The target is ribonuclease VapC from Actinomycetes.

Target sequence: MIVDSSVFLAILLNEPESEQFRELLKENPVAVSAATVAESRIVLQSRGGTRLCDIFEAILIQVNAGVIPVDGNQARLASDAYQRFGRGSGSRARLNYGDCFSYALAITRDEPLLFKGDDFIHTDVRRVPSGR

Starting binder sequence: MSVEERLRAAASPEVFQRVMDAVEEAYRAVERGEGKINVSTRLTISQHDIQDELPNSTPADRARAQAIIDVVRDGFKRLAKMPQ

The two are predicted to dock like this:
Amino acid sequence: MIVDSSVFLAILLNEPESEQFRELLKENPVAVSAATVAESRIVLQSRGGTRLCDIFEAILIQVNAGVIPVDGNQARLASDAYQRFGRGSGSRARLNYGDCFSYALAITRDEPLLFKGDDFIHTDVRRVPSGR
Amino acid sequence: MSVEERLRAAASPEVFQRVMDAVEEAYRAVERGEGKINVSTRLTISQHDIQDELPNSTPADRARAQAIIDVVRDGFKRLAKMPQ
Repeated sequence: MIVDSSVFLAILLNEPESEQFRELLKENPVAVSAATVAESRIVLQSRGGTRLCDIFEAILIQVNAGVIPVDGNQARLASDAYQRFGRGSGSRARLNYGDCFSYALAITRDEPLLFKGDDFIHTDVRRVPSGR
Repeated sequence: MSVEERLRAAASPEVFQRVMDAVEEAYRAVERGEGKINVSTRLTISQHDIQDELPNSTPADRARAQAIIDVVRDGFKRLAKMPQ
């Protein structure tokens, strides 16, 4: 499954979904866009410094996350996704720049996306089934 | 030189023991069935608590800091391989 930054932020900021997400990360193979890693680290550095970034890196190790490079095809797909689903597009999805890379990876690998919130539910991305 | 040997050489006996105790407790917690994400989070916090108490201005200080990082990172790799 592909994992969006919103999942890692929910875990690290101890949001209500944290326990559910920890279980899903344990039960499923995890892949993450390199762009999502960068976004996650930028947000975590702002919220709690190097401490939160190091916890994030430790989680990636524990779940044996595959960090996937962004290639030219993914970059163009992310750009197209922003046009179709981005903020200001008129779409109900309202993807930000970072969301588009999680979307692009999920589409190119034909894998479901794990995310928090409503940003992706009005796109054509498949959702990770909730086990509970 | 192993990551443990580098830390022993770079740190006081007290600092060395605090780092090794934190890593060994992480192993015991996983062996008792505690979740790996929670255990690795706690180990990272312990690492930072230890580092925050130490000076970090000289090349020797930075070498000690890196030796702590390397031991903890090796600990994460071992934790990842342990049965859950």

All structures and outcomes described here are computational predictions, and none has been tested by experiment.

The first mutant combines F76→Q and L79→I in binder helix 4 and scores far above the starting design. F76 lies against target A58 and I61; glutamine gives up those contacts but keeps the backbone hydrogen bond to target Q62 and adds one through its side chain. I79 rests against Q62, which leucine only grazed, while binder I45 loses a backbone hydrogen bond to target R51. Closer engagement of Q62 plausibly explains the gain, though the substitutions are not separated here. This mutant becomes the reference, the best design so far and the parent of the next.

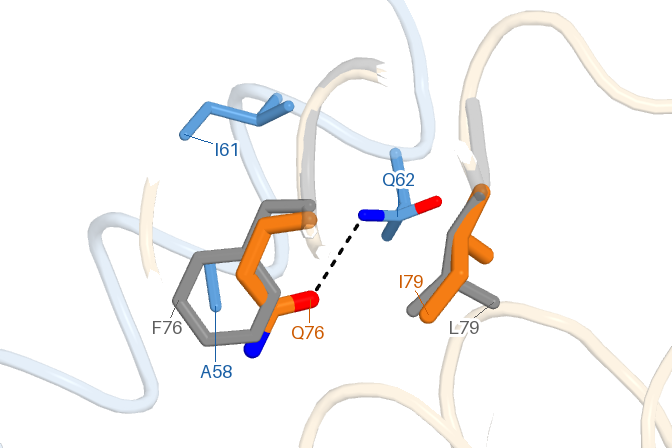
Binder F76→Q and L79→I beside target A58, I61 and Q62, with old side chains in gray, new ones in orange and target residues in blue. These views use one predicted model apiece and draw its polar contacts as dashes; only those that persist from model to model count as bonds in the text.

H48→L, in binder helix 3, scores far below the reference and is discarded. Histidine lies against target T50 and R51 and hydrogen-bonds to D54, whereas the leucine mutant cannot be placed reliably on the target. A purely nonpolar side chain probably suits this charged patch poorly.

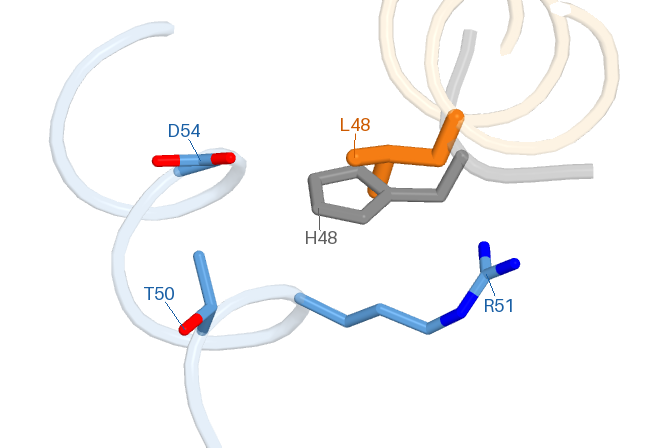
Binder H48→L with target T50, R51 and D54.

Together, I79→T and A80→V in helix 4 also score far below the reference, and neither is kept. Binder I79 contacts target Q62, and A80 touches I61 and Q62, with a backbone hydrogen bond to the latter. The mutant has no dependable modelled arrangement. Lost nonpolar surface at 79 or a β-branched residue in the helix at 80 could be responsible.

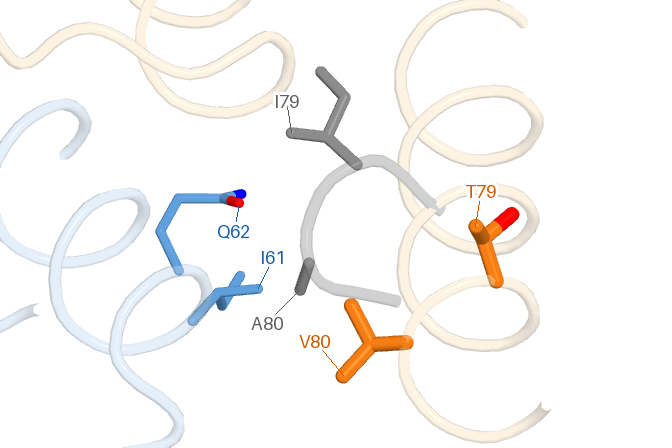
Binder I79→T and A80→V, superimposed on the reference pose, with target I61 and Q62.

With T44→V in helix 3, the design scores above the reference and replaces it. Both residues sit against target D54 and I55, and elsewhere binder S40 gains a hydrogen bond to target Q62. Valine keeps the shape of threonine while exchanging a hydroxyl for a methyl, which likely makes a better partner for nonpolar I55.

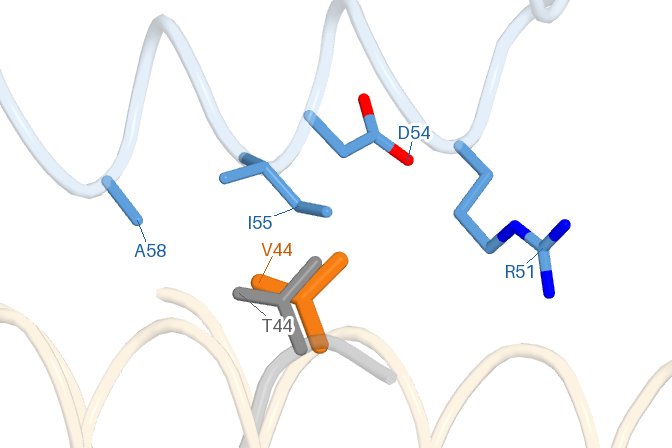
Binder T44→V among target R51, D54, I55 and A58.

The helix 3 pair V44→N and H48→Y scores far below the reference and is dropped. In the reference, binder V44 covers target D54 and I55, and H48 hydrogen-bonds to D54; the mutant's position on the target is uncertain. Asparagine may be too polar beside I55, or tyrosine too large to replace histidine, but their effects cannot be told apart.

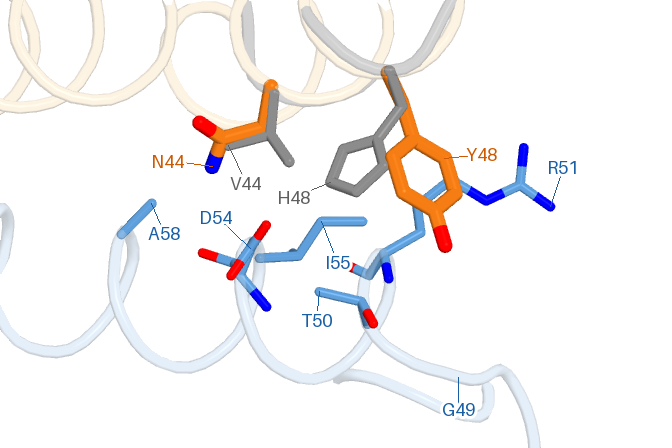
Binder V44→N and H48→Y, overlaid on the reference pose, with target T50, R51, D54 and I55.

A mutant carrying K36→E in helix 3 and Q76→I in helix 4 scores far below the reference, which stands. Binder K36 leans on target Q62, whereas glutamate only brushes K26 and Q62. Isoleucine meets target A58 and I61 and retains the backbone hydrogen bond to Q62, but cannot make the side-chain one. Binder I79 also loses contact with Q62, and A80 loses its I61 contact and backbone bond to Q62. The pair appears to loosen the whole region around target Q62.

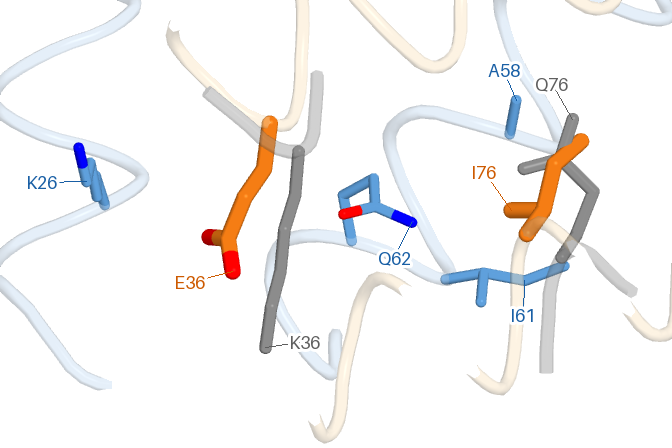
Binder K36→E and Q76→I with target K26, A58, I61 and Q62.

Introducing K36→Q and I37→M in helix 3 gives a design that scores below the reference and is set aside. Methionine extends the contact with target I59 to R22 and K26, but Q36 scarcely reaches target Q62. Binder Q76 trades its side-chain hydrogen bond to Q62 for contact with I61, and I79 comes away from Q62. These losses may outweigh the longer reach of methionine.

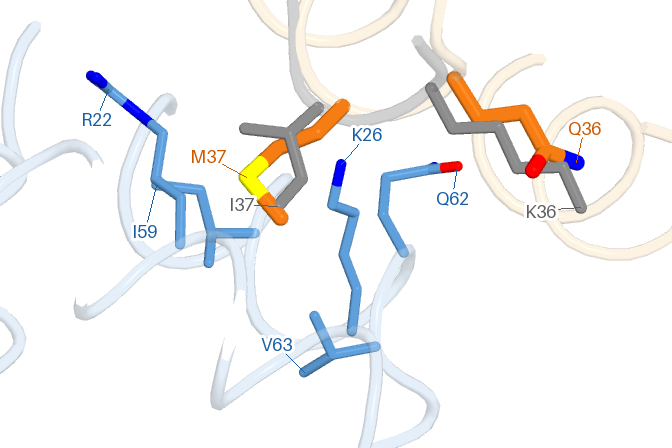
Binder K36→Q and I37→M with target R22, K26, I59, Q62 and V63.

V44→G scores far below the reference, so valine stays. The side chain that met target D54 and I55 is gone, and no reliable complex is predicted. Glycine probably leaves a gap at the interface and may also destabilize helix 3.

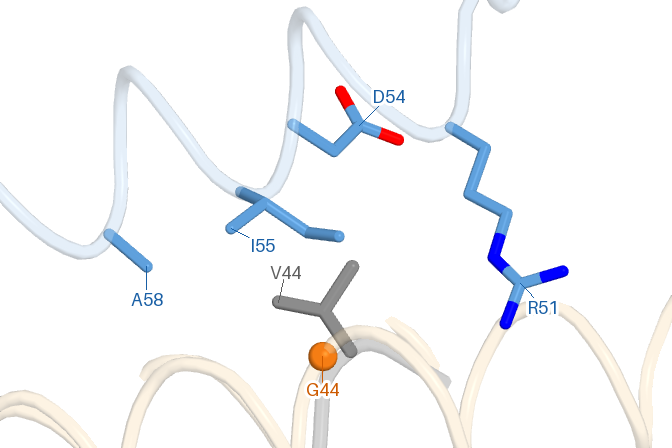
Binder V44→G beside target R51, D54, I55 and A58.

In the loop before helix 3, G35→D scores above the reference and is carried forward. Glycine has no consistent contact with the target, while aspartate forms salt bridges with target R22 and K26. Binder I37 gains contact with K26 and binder N38 a hydrogen bond to R22, although K36 draws back from target Q62. A negative charge appears to complement this basic patch.

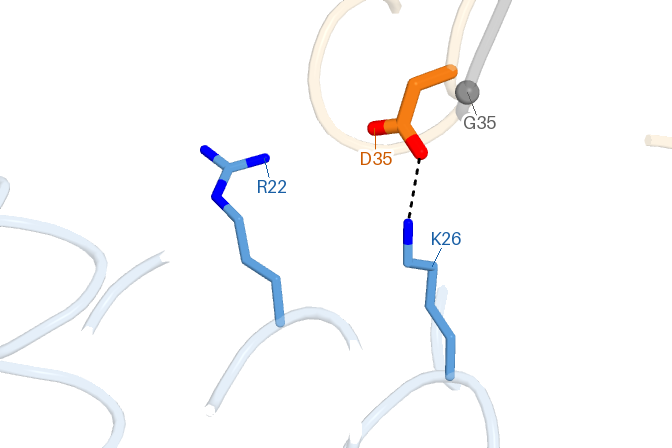
Binder G35→D with target R22 and K26.

The mutant I79→S scores below the reference and is not retained. Serine hydrogen-bonds to target Q62 where isoleucine rested against it, but Q62 loses its bonds to the binder's Q76 side chain and A80 backbone, and Q76 now touches target A58. The new hydrogen bond seems a poor exchange for the existing arrangement.

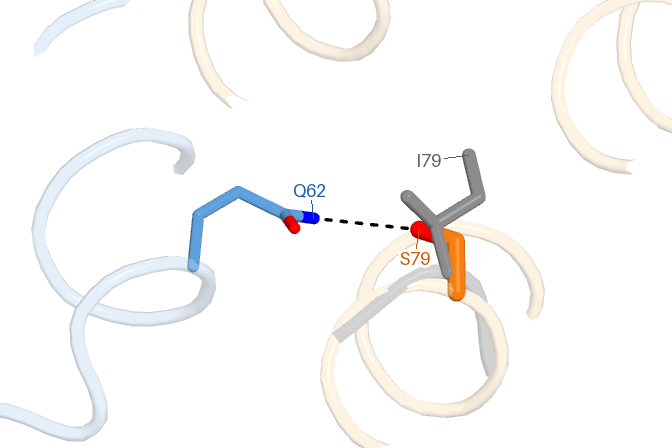
Binder I79→S beside target Q62.

Combining N38→D and I45→N in helix 3 yields a mutant that scores above the reference and succeeds it. At binder position 38, a hydrogen bond to target R22 becomes a salt bridge. I45 only skims target R51 and I55, whereas asparagine hydrogen-bonds to R51 through both backbone and side chain. Each change offers an arginine a suitable polar partner, so either or both may contribute.

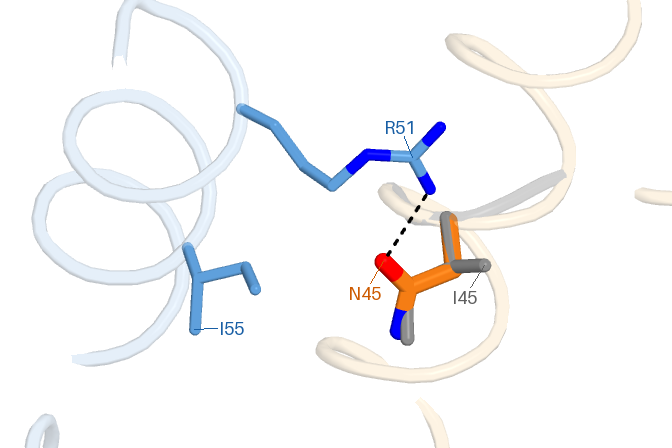
Binder I45→N with target R51 and I55.

A80→R scores about level with the reference, which is unchanged. Arginine preserves the contacts with target I61 and Q62, including the backbone hydrogen bond, and also reaches N64. There is apparently room for a long side chain near this end of helix 4, but the added contact brings no evident benefit.

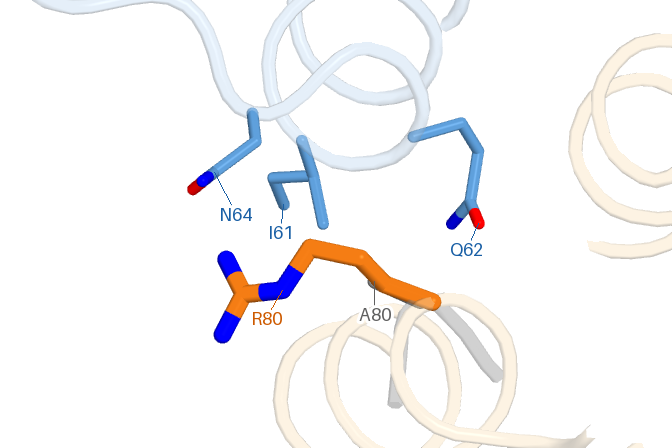
Binder A80→R with target I61, Q62 and N64.

The loop substitution D35→N scores below the reference, and aspartate is kept. The salt bridges to target R22 and K26 give way to a faint contact with K26, and binder Q76 loses touch with target I61. Since asparagine is similar in size but neutral, the charge is probably what matters here.

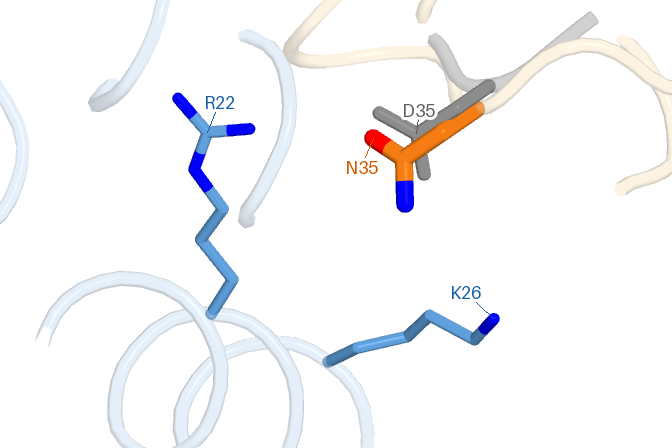
Binder D35→N beside target R22 and K26.

Restoring the starting residue with I79→L scores about the same as the reference, and isoleucine remains. Leucine makes only marginal contact with target Q62, so the closer fit of isoleucine seems dispensable. This points to F76→Q as the main source of the first mutant's gain, although the surrounding sequence has since changed.

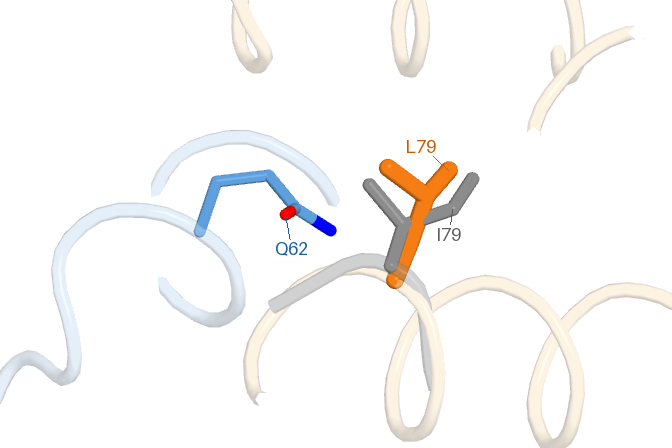
Binder I79→L with target Q62.

When N45→F and D52→A are made together in helix 3, the design scores below the reference and is discarded. Phenylalanine lies against target R51 and I55 but lacks asparagine's hydrogen bonds to R51. Alanine removes the salt bridge from binder position 52 to R51, and that from binder D49 disappears too. Nonpolar contact apparently cannot replace the polar network around this arginine, though neither substitution is tested alone.

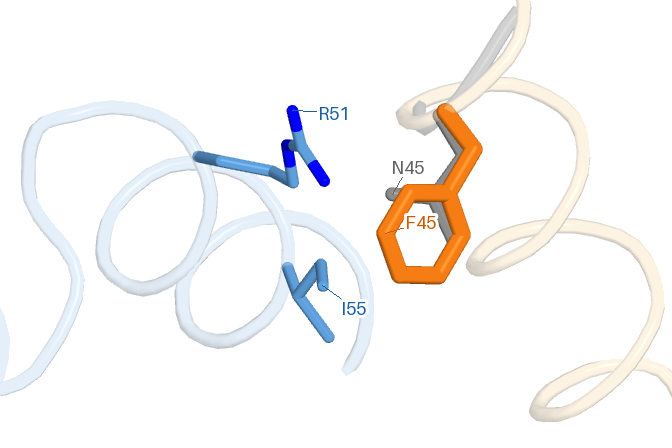
Binder N45→F beside target R51 and I55.

A80→S scores on a par with the reference and is not adopted. Serine, like alanine and arginine, touches target I61 and Q62 and keeps the backbone hydrogen bond to Q62. Among these residues, side-chain identity seems to matter little.

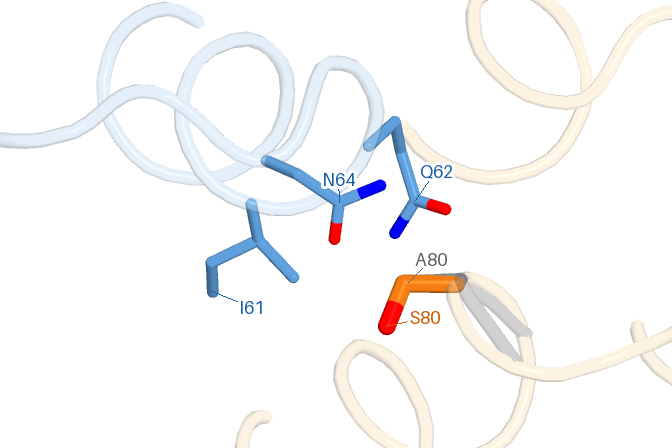
Binder A80→S with target I61, Q62 and N64.

Shortening a helix 3 side chain with K36→S scores neither clearly above nor below the reference, so lysine stays. By now K36 only grazes target Q62, and serine makes similarly slight contact with K26 and Q62. Binder I79 loses its hold on Q62 at no apparent cost. Position 36 appears peripheral in this background.

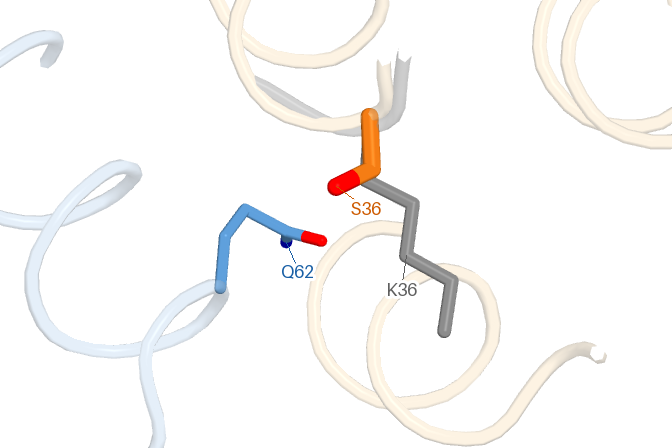
Binder K36→S beside target Q62.

S40→D, also in helix 3, scores roughly even with the reference and is left out. Aspartate keeps the contact with target Q62, hydrogen-bonds to it and reaches A58. Meanwhile binder Q76 loses its side-chain bond to Q62, A80 no longer rests against Q62, and I37 parts from target I59. The gains and losses may cancel.

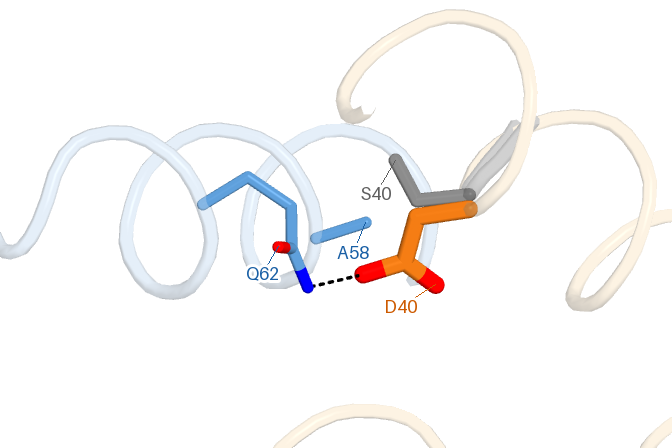
Binder S40→D with target A58 and Q62.

The best design of the series carries G35→D, N38→D, T44→V, I45→N, F76→Q and L79→I. It scores far above the starting design, and its interface is predicted with confidence.

Final binder sequence: MSVEERLRAAASPEVFQRVMDAVEEAYRAVERGEDKIDVSTRLVNSQHDIQDELPNSTPADRARAQAIIDVVRDGQKRIAKMPQ

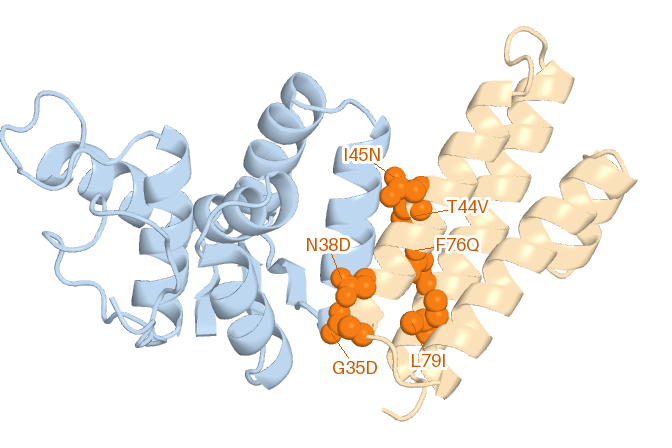
The final complex, with the target in pale blue, the binder in pale orange and side chains that differ from the start as orange spheres.

The predictions favor a binder that matches the charges of the target's helical face while covering its nonpolar residues. Target R22 and K26 call for an acidic side chain at binder position 35, probably helped by another at 38. Target R51 is best surrounded by polar and acidic partners, here binder N45, D49 and D52, with H48 alongside hydrogen-bonding to target D54. Between these patches, binder I37 covers target I59, and T41 and V44 cover I55, with a compact nonpolar side chain preferred at 44. Target Q62 is held by binder S40 and by helix 4, where the favored arrangement is glutamine at 76, isoleucine or leucine at 79, and a backbone hydrogen bond from 80.

The predictions tolerate serine at binder position 36, aspartate at 40, and serine or arginine at 80. They disfavor a neutral residue at 35, glycine at 44, leucine at 48 and serine at 79, and, on the evidence of paired substitutions, nonpolar replacements for the side chains that hydrogen-bond or form salt bridges with target R51 and Q62.